The target was a glutaredoxin domain-containing protein from Chloroflexota.

Target sequence: MNVDGRPGILILGRDTCEDTTRSRAHLVARGIPFTYRNVELDAEADAINRSYNDGARVTPVILIGDPERPGRVVIEPSNDELDAAIAAASGA

Starting minibinder sequence: NNLEGLTPQQRRKYRRFLNLALRIVRIIERLAAGVGSPAARRLARDLIDKVQDVYETANPRNITPKLVQVYLRQLRRFRREFAEVKRELAQQ

Backbone model:
């Protein structure tokens, strides 16, 4: 879901995952708001995460746009890949 | 066990993934013996968690070609992190 013309961002990850931490820190540094759901504590988030990897849990999965109909989904992205996916979802 | 429907190449790649997972477990045993800097322990924990996430959530009774592709992506990342853990252990 877009907020103020920007795409919503939902991170499905875990607290101890270095890749999840890197993506969260990157968005904070860029001033980009996001929602974080911990797949170890949230069964729905876990199920959604695994649906993108044929049942395997891979963290993070990042949904950009409406989480039920995301415009873009990136899995374990680099910071550059995350930036590119956000820009693409924004219609730039 | 349930490798029917996979090409010989896919079966070899799956076996390579399992072999890497076993080697990672051996690193855990060394770290449990108290060897390792804080950086090495953090990286090893991250690697262990990722291997466990993929291995424990995958359905071993129904390994599909799509799941093998997930394993192959993770294999490259596990190998990179494993090399990093080994470098950190060597610096002690």
């Amino acid at each position: 879901m877009n907020v103020d013309g920007r795409p919503g961002i939902l991170i499905l990850g875990r607290d101890t995952c270095e890749d999840t931490t890197r993506s969260r820190a990157h968005l904070v540094a860029r001033g980009i708001p996001f929602t974080y759901r911990n797949v170890e504590l949230d069964a729905e988030a876990d199920a959604i995460n695994r649906s993108y990897n044929d049942g395997a849990r891979v963290t993070p999965v990042i949904l950009i746009g409406d989480p039920e109909r995301p415009g873009r989904v990136v899995i374990e992205p680099s910071n550059d890949e995350l930036d590119a996916a956000i820009a693409a979802a924004s219609g730039a | 066990n349930n490798l029917e429907g996979l090409t010989p190449q896919q079966r070899r790649k799956y076996r390579r993934f399992l072999n890497l997972a076993l080697r990672i477990v051996r690193i855990i045993e060394r770290l449990a013996a108290g060897v390792g800097s804080p950086a090495a322990r953090r990286l090893a924990r991250d690697l262990i968690d990722k291997v466990q996430d993929v291995y424990e959530t995958a359905n071993p009774r129904n390994i599909t070609p799509k799941l093998v592709q997930v394993y192959l992506r993770q294999l490259r990342r596990f190998r990179r992190e494993f090399a990093e853990v080994k470098r950190e252990l060597a610096q002690q």

All structures and effects on binding were computed predictions, not measurements.

## Mutant 1: T57D and T64H

The binder's Thr57, in helix 2, lay against target Ala56 and Arg57 and hydrogen-bonded to the Arg57 backbone. Its loop residue Thr64 hydrogen-bonded to target Asp54. Carrying T57D and T64H, the binder formed a weaker predicted interaction than the starting design, which remained the running best. No reliable pose emerged, but either mutation may have removed a hydrogen bond suited to threonine's compact side chain.

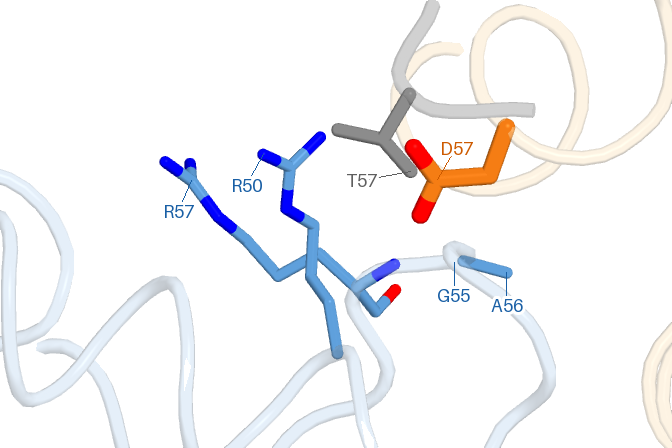
T57D overlaid on the earlier pose near target Ala56 and Arg57, with the old side chain gray, the new one orange and target residues blue. In every panel, a dashed line is a polar contact in that particular model; the discussion ignores those that don't recur across predictions.

## Mutant 2: D53E, A58Q and Q74F

Binder Asp53 formed salt bridges with target Arg14 and Arg57, while binder Gln74 touched Val58 and hydrogen-bonded to Glu76. Ala58 had no steady target contact. Predicted affinity decreased relative to the running best. The complex was too uncertain to inspect, although glutamate would shift the bridging carboxylate and a phenylalanine side chain cannot replace glutamine's hydrogen bond.

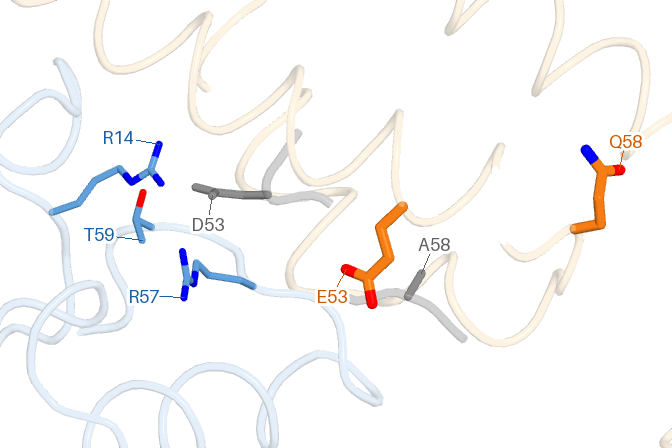
D53E and A58Q overlaid near target Arg14, Arg57 and Thr59.

## Mutant 3: A58L and T64P

Of these two binder loop residues, only Thr64 steadily engaged the target, at Asp54. With both mutations, the binder's predicted hold loosened. Its placement was uncertain, but proline lacks the bonding hydroxyl and may also have distorted the loop.

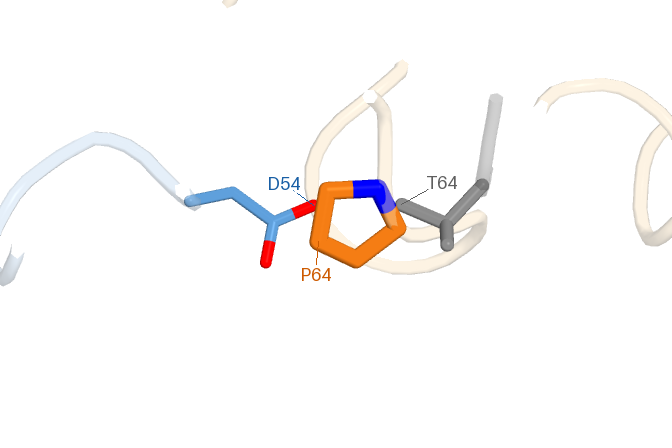
T64P overlaid near target Asp54.

## Mutant 4: D46Q and V85I

Binder Asp46, in helix 2, hydrogen-bonded to the backbone of target Glu18, close to the like-charged Asp19. Val85 had no regular target partner. The predicted effect on binding was a reduction. No dependable pose explained this, and any relief of charge repulsion was apparently outweighed.

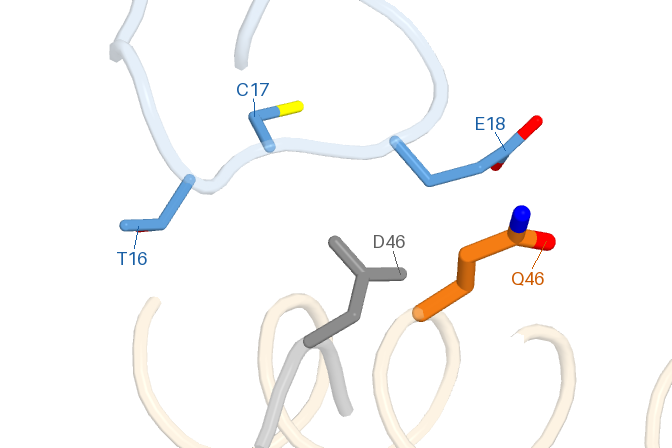
D46Q near target Thr16, Cys17 and Glu18.

## Mutant 5: R45D and K50R

In binder helix 2, Lys50 formed a salt bridge with target Asp19, while Arg45 made no lasting contact. The pair was flagged as a predicted affinity loss. The binding mode was unresolved. The bulkier arginine may have fitted poorly, or the added aspartate may have been repelled by the target's acidic patch.

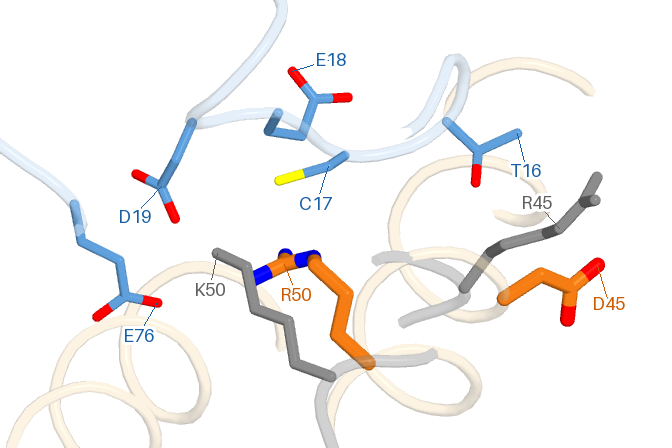
K50R and R45D overlaid near target Glu18, Asp19 and Glu76.

## Mutant 6: D49A and D53T

Binder Asp49 and Asp53 both paired with target Arg14, and also engaged Thr16 and Arg57, respectively. Carrying both mutations, the binder was predicted to interact more weakly than the running best. It could not be placed reliably, plausibly because two carboxylates facing the target's arginines were gone.

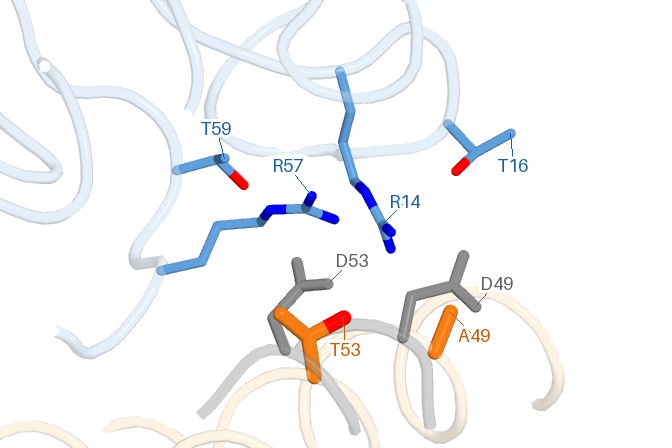
D49A and D53T overlaid near target Arg14, Thr16 and Arg57.

## Mutant 7: D49E and F82L

Binder Asp49 contacted target Arg14 and Thr16, whereas Phe82, in helix 3, had no steady partner on the target. Predicted affinity increased, and this mutant became the running best. Glu49 kept the salt bridge to Arg14 and the hydrogen bond to Thr16. Its longer reach may have eased their geometry, although F82L could also have contributed.

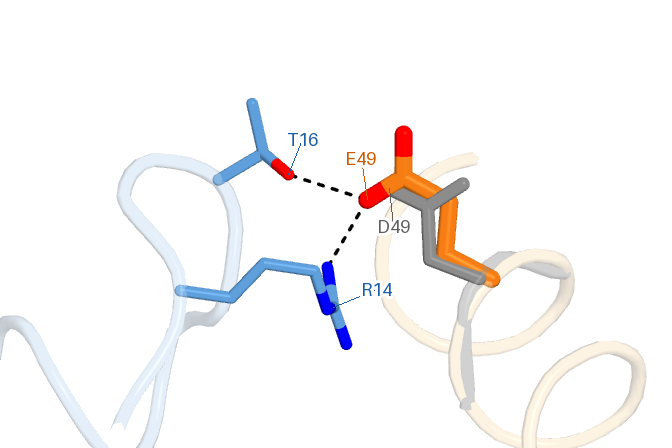
D49E near target Arg14 and Thr16.

## Mutant 8: Q9A, D53E and V70I

Binder Asp53 bridged target Arg14 and Arg57, and binder Val70 rested against Asn53. Gln9, in helix 1, lacked stable target contacts. With these mutations, the modelled hold loosened greatly. No trustworthy pose was obtained, but lengthening either contacting side chain may have crowded the interface.

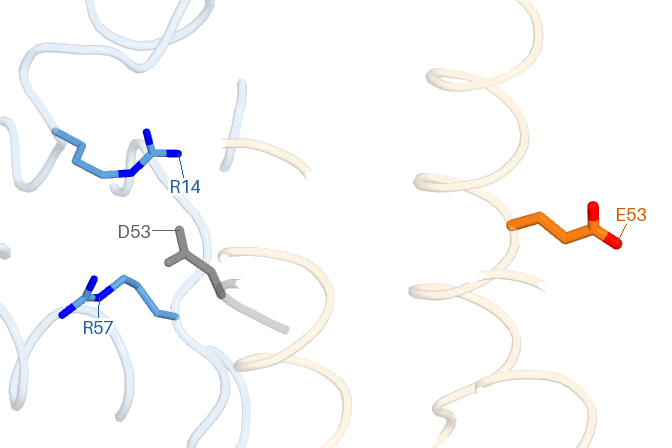
D53E overlaid near target Arg14 and Arg57.

## Mutant 9: D46Q, D53E and V70I

Binder Asp46 touched target Glu18, Asp53 the two arginines, and Val70 target Asn53. The predicted effect, judged against the running best, was a large reduction in binding. The pose was again uncertain. All three mutants containing D53E fared worse, suggesting that length mattered as well as charge, although that mutation was never tested alone.

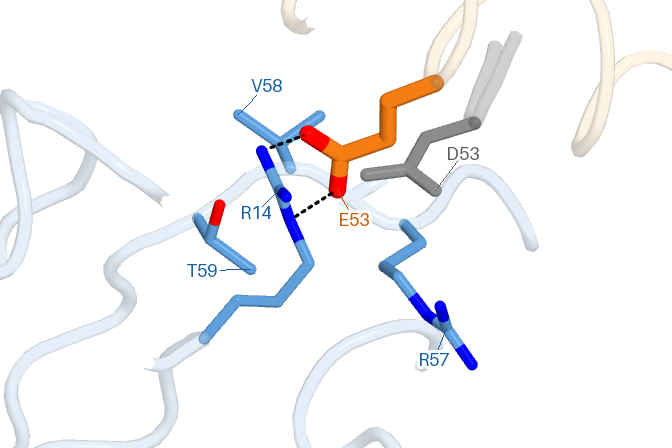
D53E near target Arg14, Arg57, Val58 and Thr59.

## Mutant 10: L72Q and Q74Y

In binder helix 3, Gln74 touched target Val58 and hydrogen-bonded to Glu76, while Leu72 made no steady contact. The pair was flagged as a large predicted affinity gain and was carried forward.

Tyr74 both hydrogen-bonded to target Glu76 and lay against it, whereas Gln72 remained unengaged. Binder Lys50 gained a salt bridge to Glu76 and a hydrogen bond to the target's Thr59 backbone, and binder Thr64 settled against Asp54. Binder Asp46 no longer sat near Asp19, while Val70 and Arg73 lost their contacts with target Asn53. Tyrosine, combining a broad ring with a hydrogen-bond donor, may have reseated the binder, but its effect was not separated from that of L72Q.

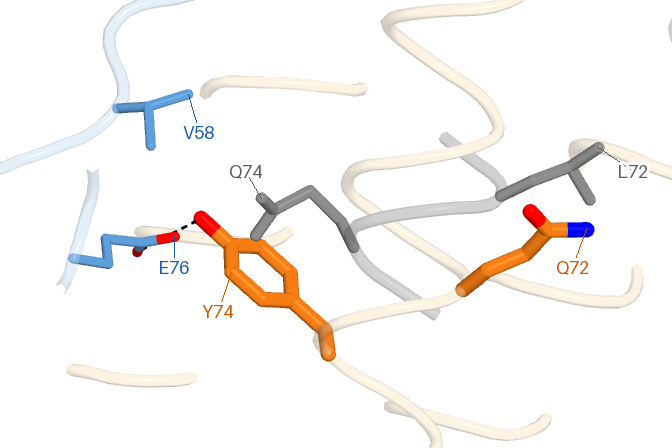
Q74Y and L72Q with target Val58 and Glu76, the old binder overlaid on the new pose.

## Mutant 11: E49D and Y74P

Binder Glu49 paired with target Arg14, and Tyr74 engaged target Glu76. Carrying both mutations, the binder formed a far weaker predicted interaction than the running best. No reliable complex resulted. Proline removed the ring and hydroxyl and probably disrupted helix 3, while aspartate shortened the reach toward Arg14.

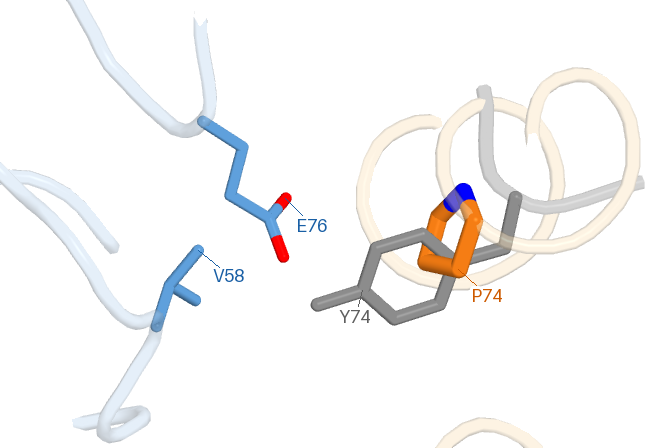
Y74P overlaid near target Val58 and Glu76.

## Mutant 12: L18R, R61K and Y71L

Binder Leu18 (helix 1), Arg61 (loop) and Tyr71 (helix 3) had no consistent target contacts. Predicted affinity decreased sharply. The pose was unresolved, and contacts offered no explanation. A charge replacing Leu18 might have disturbed the binder's own fold.

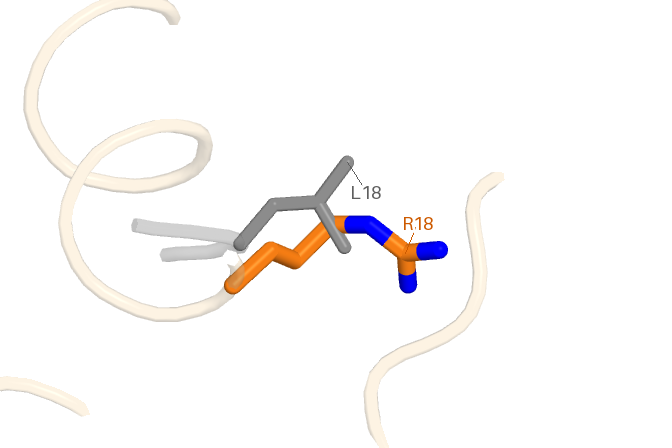
L18R overlaid on the earlier pose, with no target residue nearby.

## Mutant 13: K66Y and R73K

In helix 3, binder Lys66 hydrogen-bonded to the backbone of target Tyr52 and lay against Asp54. Binder Arg73 now formed a salt bridge with Glu76. With both mutations, the predicted hold loosened markedly. The geometry was uncertain, but rigid tyrosine may have missed the backbone bond, and lysine may have fallen short of Glu76.

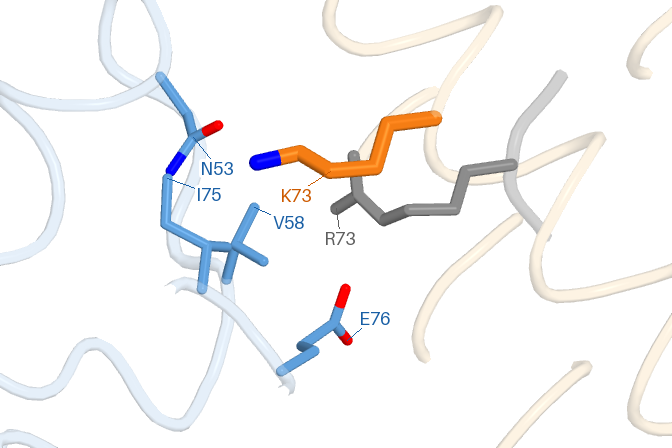
R73K overlaid near target Asn53, Val58, Ile75 and Glu76.

## Mutant 14: L22R, Y55A and N59D

None of binder Leu22 (helix 1), Tyr55 (helix 2) and Asn59 (loop) steadily touched the target. The predicted effect on binding was an improvement, making this the running best. The new residues made no steady contacts either, and binder Glu49 lost its salt bridge to target Arg14, so the contacts did not explain the gain.

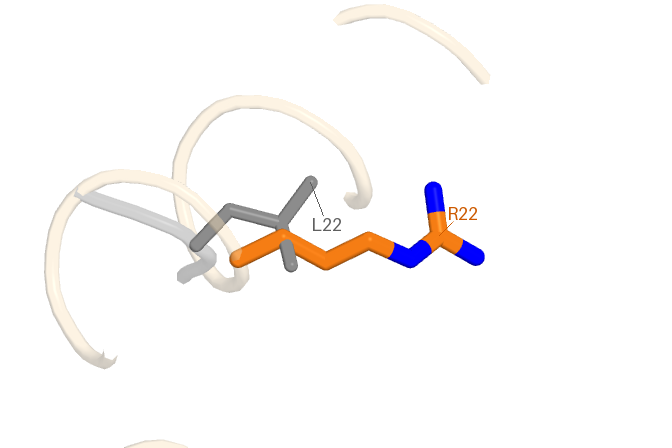
L22R with the old binder overlaid on the new pose and no target residue nearby.

## Mutant 15: T57W and K66L

Binder Thr57 sat against target Arg50 and Arg57 and hydrogen-bonded to the latter's backbone, as binder Lys66 did to that of Tyr52. The pair was flagged as a large predicted affinity loss. No dependable pose emerged. Tryptophan may have been too bulky, and leucine's side chain cannot donate a hydrogen bond.

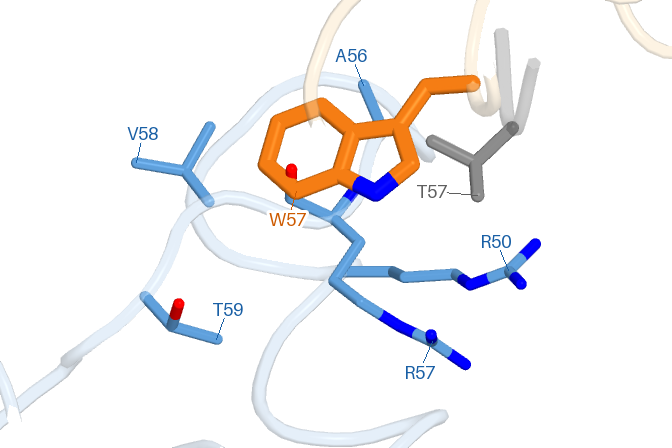
T57W overlaid near target Arg50, Ala56 and Arg57.

## Mutant 16: Y71L and Q91A

Tyr71 and Gln91, both in binder helix 3, lacked persistent target contacts. Carrying these mutations, the binder formed a stronger predicted interaction than the running best, and both were kept. Neither new residue engaged the target, leaving the gain unexplained. The result suggested that mutant 12 had suffered from its other mutations or its different background, rather than from Y71L as such.

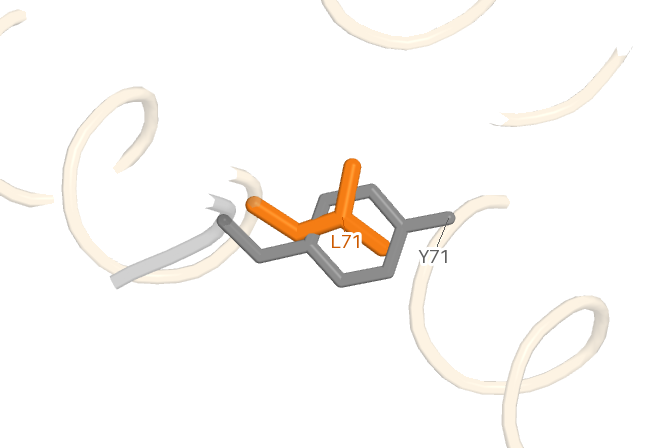
Y71L, with no target residue nearby.

## Mutant 17: D46T and K66V

Binder Asp46 lay against the like-charged target Glu18, and binder Lys66 engaged Tyr52 and Asp54. Predicted affinity decreased greatly relative to the running best. Thr46 hydrogen-bonded to Glu18, and Val66 still touched Asp54 but lacked the bond to Tyr52. Binder Asp53 also lost its salt bridge to Arg57 and its packing against both arginines. These losses probably outweighed the new hydrogen bond.

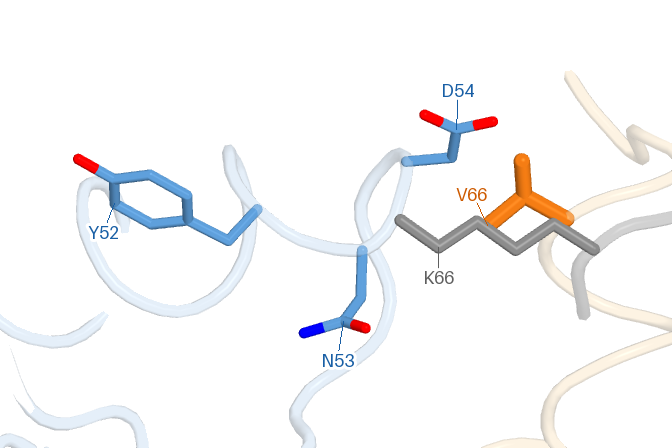
K66V near target Tyr52, Asn53 and Asp54.

## What the predictions favored

Mutant 16 was the best design overall, with a confidently modelled interface and far better predicted binding than the start. It carried L22R, D49E, Y55A, N59D, Y71L, L72Q, Q74Y, F82L and Q91A.

Final sequence: NNLEGLTPQQRRKYRRFLNLARRIVRIIERLAAGVGSPAARRLARDLIEKVQDVAETADPRNITPKLVQVLQRYLRRFRRELAEVKRELAAQ

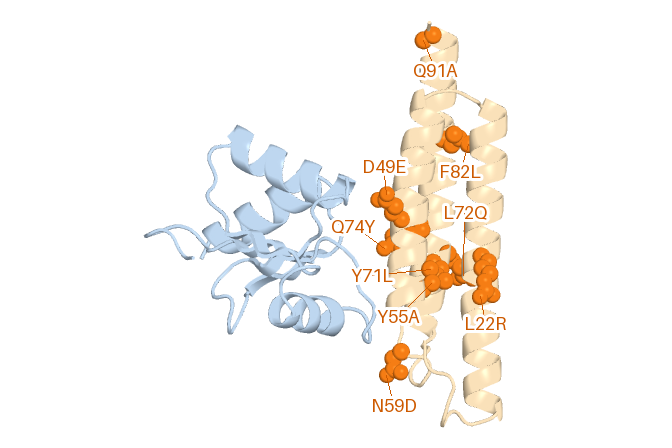
The final complex, with the target pale blue, the binder pale orange and mutated side chains as orange spheres.

The predictions favored a largely polar, charge-matched interface. On binder helix 2, this meant a short acid at position 53 for target Arg14 and Arg57, lysine at 50 for Asp19, Glu76 and the Thr59 backbone, and a small hydroxyl side chain at 57 for the Arg57 backbone. Binder Thr64, Lys66 and Leu67 surrounded target Asp54, with the long lysine also reaching the Tyr52 backbone. On helix 3, binder Arg73 and Arg77 paired with target Glu76 and Asp19, respectively, and a hydrogen-bonding aromatic at 74 accompanied the largest gain.

The predictions disfavored mutants that lengthened or neutralized binder Asp53, replaced Thr57, Thr64 or Lys66, or introduced proline at the interface. Replacing Asp46 also accompanied losses, despite its acidic neighbors on the target. Some gains arose at positions without steady target contacts. Because every mutant combined several mutations, these preferences for individual positions remained inferences.